User: The target is a DUF2442 domain-containing protein from Candidatus Accumulibacter, and the binder is an antibody Fv. How does the starting design sit on it?

Target: MESVVRVVPKDGYLLELWFNTGDHRLFDARPYLQKGVFTRLQNVALFKQAYVALDTVCWPGDLDIAPETLFDRSTPLQTD

Starting design: VH: QVQLQQSGSEMARPGASVKLPCKASGDTFSINSYHWVKQRHGHGPEWIGNIVPVFIVINYAEKFKNKVTLTVDRSSRTVYMHLSRLTSEDSAVYYCTRDAYGRELYYWGQGTSLTVSS VL: DILMTQTPLSLPVSLGDQASISCRSSQNLQLGNGQAFVEWYLQRPGQSPKLLIYKASNRASGVPDRFSGSGSGTDFTLKISRVEAEDLGIYYCFQDYSLPYTFGGGTKLEIK

Advisor: The structures and binding effects described here are all computed, not measured. Numbering is sequential along each chain, with HC for heavy and LC for light.

The HC meets a loop and neighboring strands. HC S33, H35 and N50 hydrogen-bond to target D11, while HC I31, V54 and F55 cover target K10, L14 and L26. HC E104 forms a salt bridge with target K48. The LC lies along a helix, with LC L31, F37, Y97, L99 and Y101 against target V44, A45, L46 and Q49, and LC N33 and Q35 hydrogen-bonding to that Q49.

User: What happens with LC L31V and LC Y97E together?

Advisor: The pair is predicted to weaken binding greatly. In the parent sequence, the best design so far, L31 in CDR-L1 rests on target A45, L46 and Q49, and Y97 in CDR-L3 also touches A45. The variant has no reliable pose. Valine shortens the reach, and glutamate puts charge beside a nonpolar side chain, so either could be responsible.

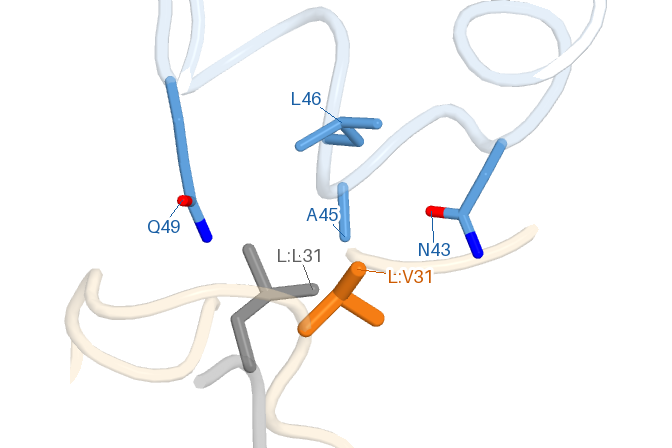
LC L31V is shown near target A45, L46 and Q49, with the old side chain gray, the new one orange and target residues blue. Throughout, dashed lines are the polar contacts of just the one model drawn; the description keeps to bonds found in a majority of the models.

User: What about HC V52H?

Advisor: This variant is much less likely to bind, by the model. V52 in CDR-H2 sits against target D11, and with histidine no clear placement emerges. The larger, polar ring may not fit the space valine fills.

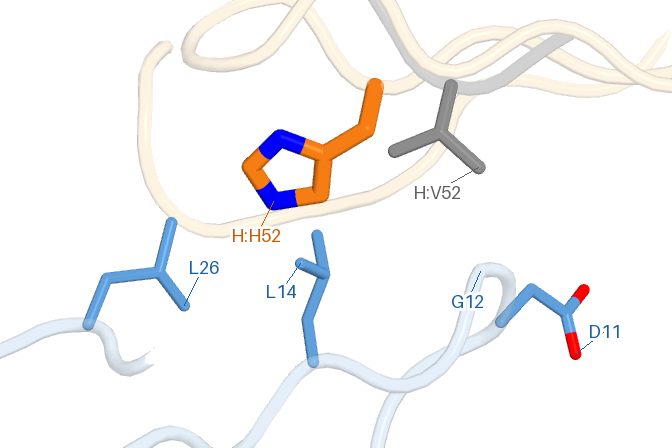
HC V52H appears with target D11, G12, L14 and L26.

User: And HC S33P?

Advisor: It is predicted to be very harmful. S33 in CDR-H1 both touches and hydrogen-bonds to target D11. Proline has neither a hydroxyl nor a backbone NH to donate, which may be why the complex becomes uncertain.

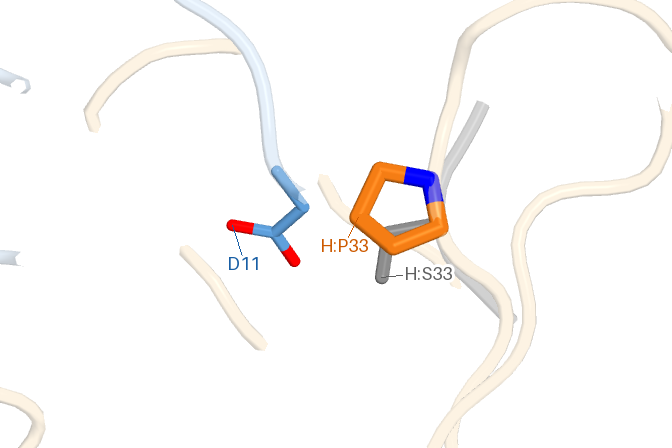
HC S33P, overlaid on the parent's pose, is drawn with target D11.

User: How does HC F55I fare?

Advisor: It is predicted to bind more weakly. F55 in CDR-H2 spans target L14 and L26, whereas isoleucine reaches only L14. Elsewhere, LC F37 gains contact with target Q49 and HC D99 is no longer close to the like-charged target D11, yet these do not compensate. The ring's breadth seems useful for covering both leucines.

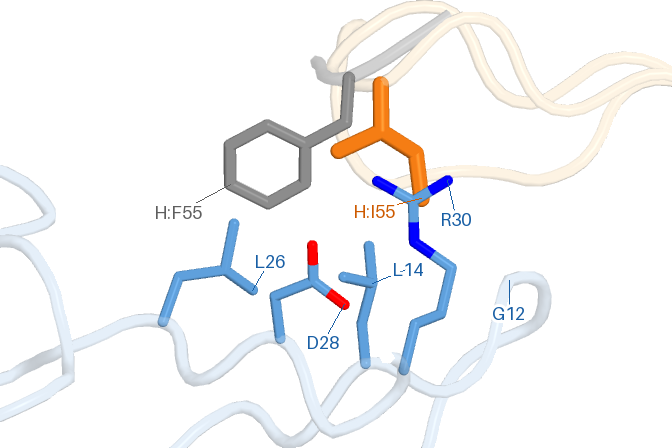
Target L14, L26, D28 and R30 surround HC F55I.

User: What does LC L31N do?

Advisor: This replacement is predicted to weaken binding sharply. Leucine's contacts with target A45, L46 and Q49 give way to an unresolved pose. Asparagine is close in size but polar, suggesting that this part of the helix prefers a hydrophobic partner.

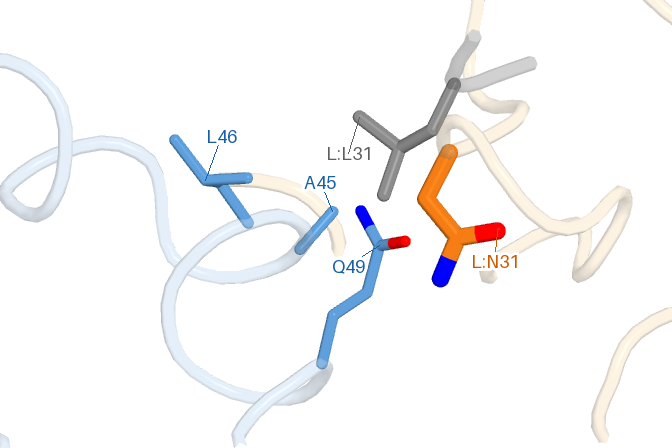
LC L31N is shown beside target A45, L46 and Q49.

User: What about HC S33I?

Advisor: The model makes it far less likely to bind. Isoleucine cannot supply a hydroxyl to target D11, and no dependable pose is found. Taken with proline, this suggests the position needs a small hydrogen-bond donor.

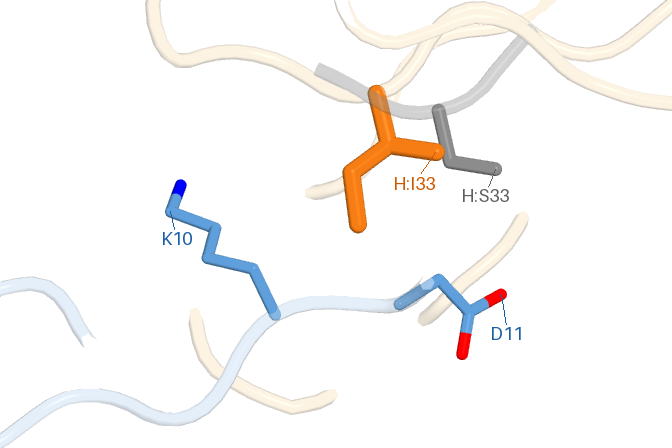
HC S33I appears with target K10 and D11.

User: What is the effect of HC I31R?

Advisor: It is predicted to bind much more weakly. I31 in CDR-H1 lies against target K10. Arginine keeps that contact and adds a backbone hydrogen bond to it, a salt bridge with target E16, a hydrogen bond to target H24 and packing on target L77. It also brings positive charge close to K10. Repulsion or the cost of burying charge might outweigh the gains, but the contacts alone do not explain so large a drop.

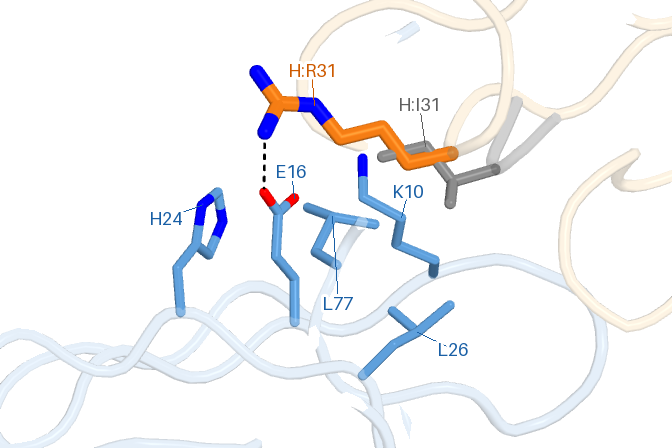
HC I31R is drawn among target K10, E16, H24, L26 and L77.

User: And HC E104L with LC L31R?

Advisor: Together they are predicted to be very harmful, and the pose is uncertain. Leucine in CDR-H3 cannot keep E104's salt bridge with target K48, while arginine puts a long, charged chain where L31 meets the target helix. This step cannot separate the two effects.

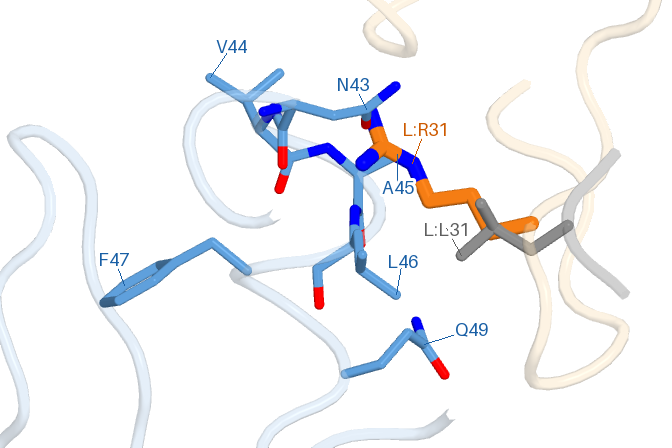
LC L31R, overlaid on the parent's pose, is shown with target A45, L46 and Q49.

User: How about LC Y97W?

Advisor: Tryptophan here is predicted to weaken binding greatly. Tyrosine sits against target A45, but the variant has no well-defined placement. The double ring may be too bulky for that spot.

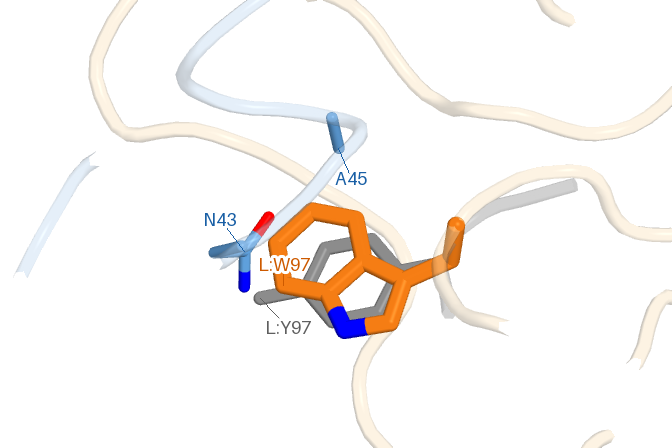
LC Y97W appears beside target N43 and A45.

User: What happens with HC R103M and LC Y97F?

Advisor: The pair is predicted to strengthen binding, and both enter the parent sequence. Neither arginine nor methionine at HC 103, in CDR-H3, touches the target consistently. F97 keeps the contact with target A45 without tyrosine's hydroxyl. Meanwhile, HC H35 loses its hydrogen bond to target D11, and HC Y101 leaves target V8. These contacts do not explain the gain, and neither replacement can be credited alone.

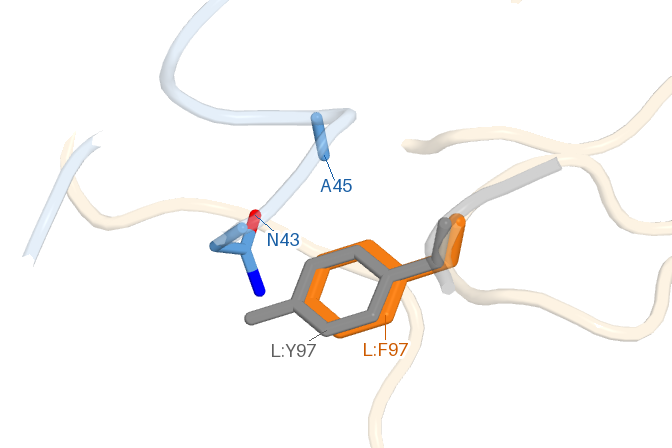
LC Y97F is drawn with target N43 and A45.

User: What about HC V57F with LC D96R?

Advisor: This variant is predicted to bind more weakly than the new parent. At HC 57 in CDR-H2, phenylalanine touches target G12 just as valine does. LC D96 in CDR-L3 only grazes target V44, whereas arginine brings positive charge near target K48. HC F55 also trades target L26 for R30, while the LC gains some contact with the helix. Repulsion and the lost leucine contact are both plausible costs.

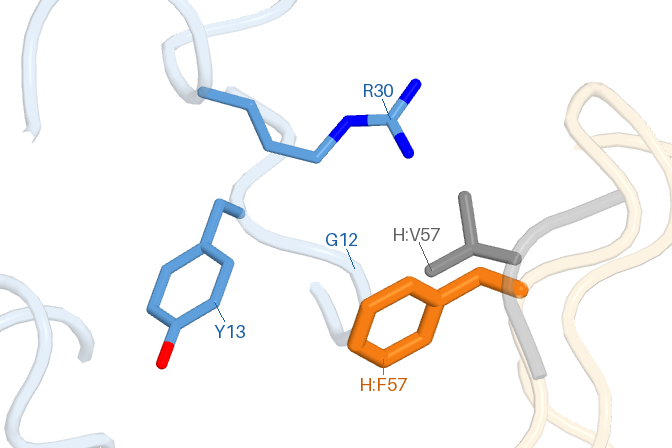
HC V57F is shown with target G12, Y13 and R30.

User: And HC V57A with LC F37Y?

Advisor: By the model, binding becomes far less likely, with no trustworthy pose. Alanine offers less surface than valine to target G12, and tyrosine adds a hydroxyl to the CDR-L1 ring that rests on target A45. Either could be the problem.

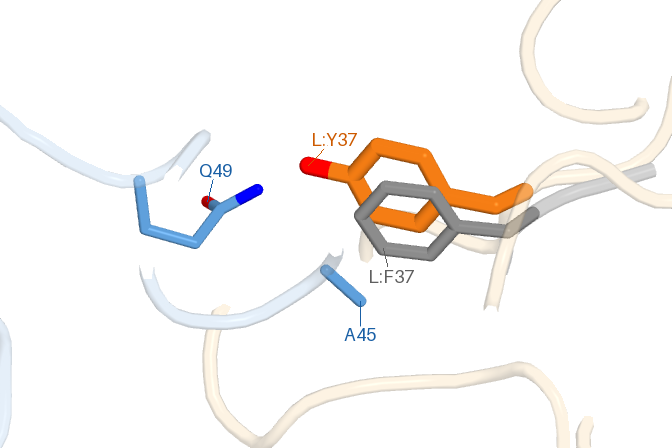
LC F37Y, overlaid on the parent's pose, appears with target A45 and Q49.

User: What does HC E104A do?

Advisor: It is predicted to be harmful. Glutamate pairs with target K48 but also sits near the negative target D11. Alanine removes both interactions and hardly reaches D11. Although HC H35 regains its hydrogen bond to D11, the salt bridge appears to be worth more than the relief from repulsion.

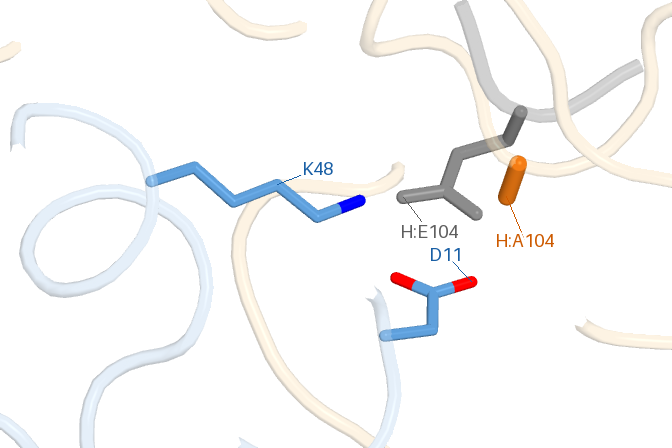
HC E104A is drawn with target D11 and K48.

User: How does HC V54F fare?

Advisor: It is predicted to bind more tightly, and F54 joins the parent sequence. Valine at this CDR-H2 position touches only target L26, while phenylalanine also reaches target T75 and L77. The ring probably helps by covering more nonpolar surface. HC H35 also recovers its hydrogen bond to target D11, and HC V57 gains contact with target R30.

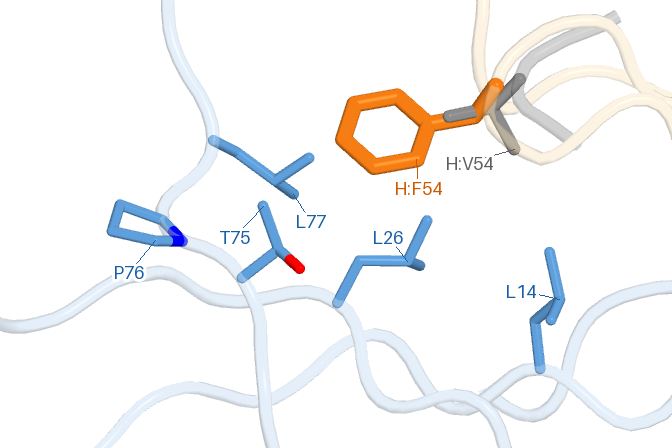
HC V54F appears among target L14, L26, T75, P76 and L77.

User: What about LC L99T?

Advisor: This replacement is predicted to weaken binding severely. L99 in CDR-L3 lies against target V44, and the shorter, more polar threonine makes no lasting contact. HC D99 swaps its proximity to target D11 for a salt bridge with target K10, but that apparently cannot offset the lost hydrophobic packing.

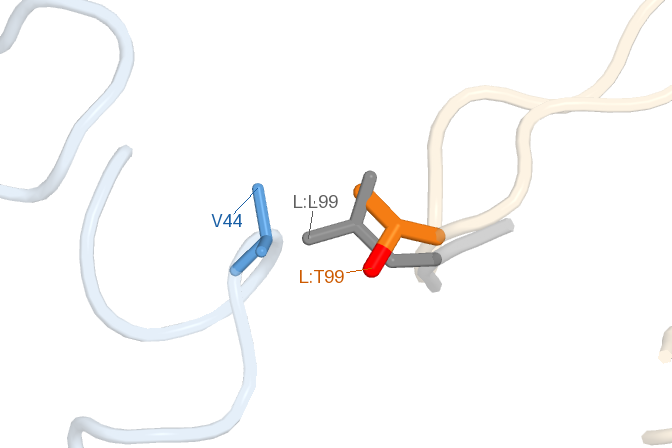
LC L99T is shown beside target V44.

User: And HC N50F?

Advisor: It is predicted to be helpful and is carried forward. N50 in CDR-H2 hydrogen-bonds to target D11, whereas phenylalanine lies against both D11 and G12. HC I31 gains contact with target E16, and HC V57 with target L14. Since HC S33 and H35 still bond to D11, covering the loop may be worth more than another polar partner.

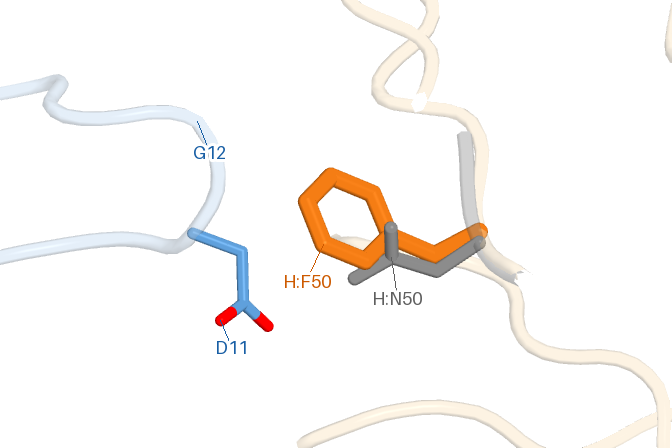
HC N50F is drawn with target D11 and G12.

User: Which design is best overall?

Advisor: The one carrying HC N50F, V54F and R103M with LC Y97F. It is predicted to bind much more tightly than the starting design, and its modelled interface is confident.

Final design: VH: QVQLQQSGSEMARPGASVKLPCKASGDTFSINSYHWVKQRHGHGPEWIGFIVPFFIVINYAEKFKNKVTLTVDRSSRTVYMHLSRLTSEDSAVYYCTRDAYGMELYYWGQGTSLTVSS VL: DILMTQTPLSLPVSLGDQASISCRSSQNLQLGNGQAFVEWYLQRPGQSPKLLIYKASNRASGVPDRFSGSGSGTDFTLKISRVEAEDLGIYYCFQDFSLPYTFGGGTKLEIK

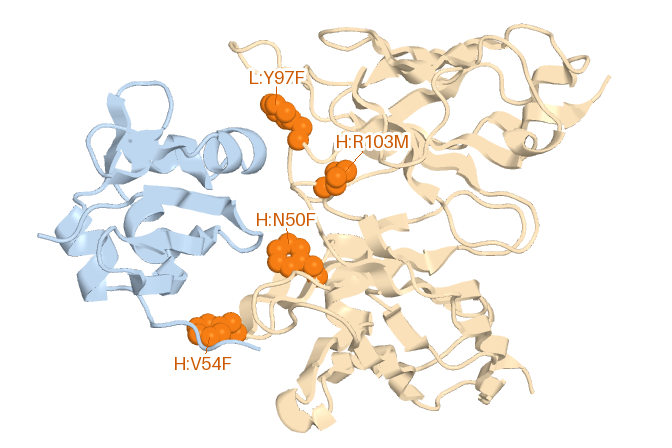
The whole final complex shows the target in pale blue, the binder in pale orange and the side chains that differ from the start as orange spheres.

User: What does this target want from a binder?

Advisor: Around target D11 and G12, the predictions favor hydrogen-bond donors, especially serine at HC 33, supported by HC H35 and LC Y101, with a compact valine at HC 52 and phenylalanine at HC 50. Over target L14, L26, T75 and L77, they favor broad aromatic rings at HC 54 and 55, with isoleucine nearby at HC 31.

On the helix, they favor leucine at LC 31 and 99 against target A45 and V44, and glutamate at HC 104 opposite target K48. The best design also has polar LC N33 and Q35 bonding to target Q49, and phenylalanines at LC 37 and 97 against A45, though its choices at these positions are never tested alone.

The predictions argue against polar replacements for those LC leucines, losing the HC 33 hydroxyl, extra bulk at HC 52 or LC 97, and positive charge near target K10 and possibly K48.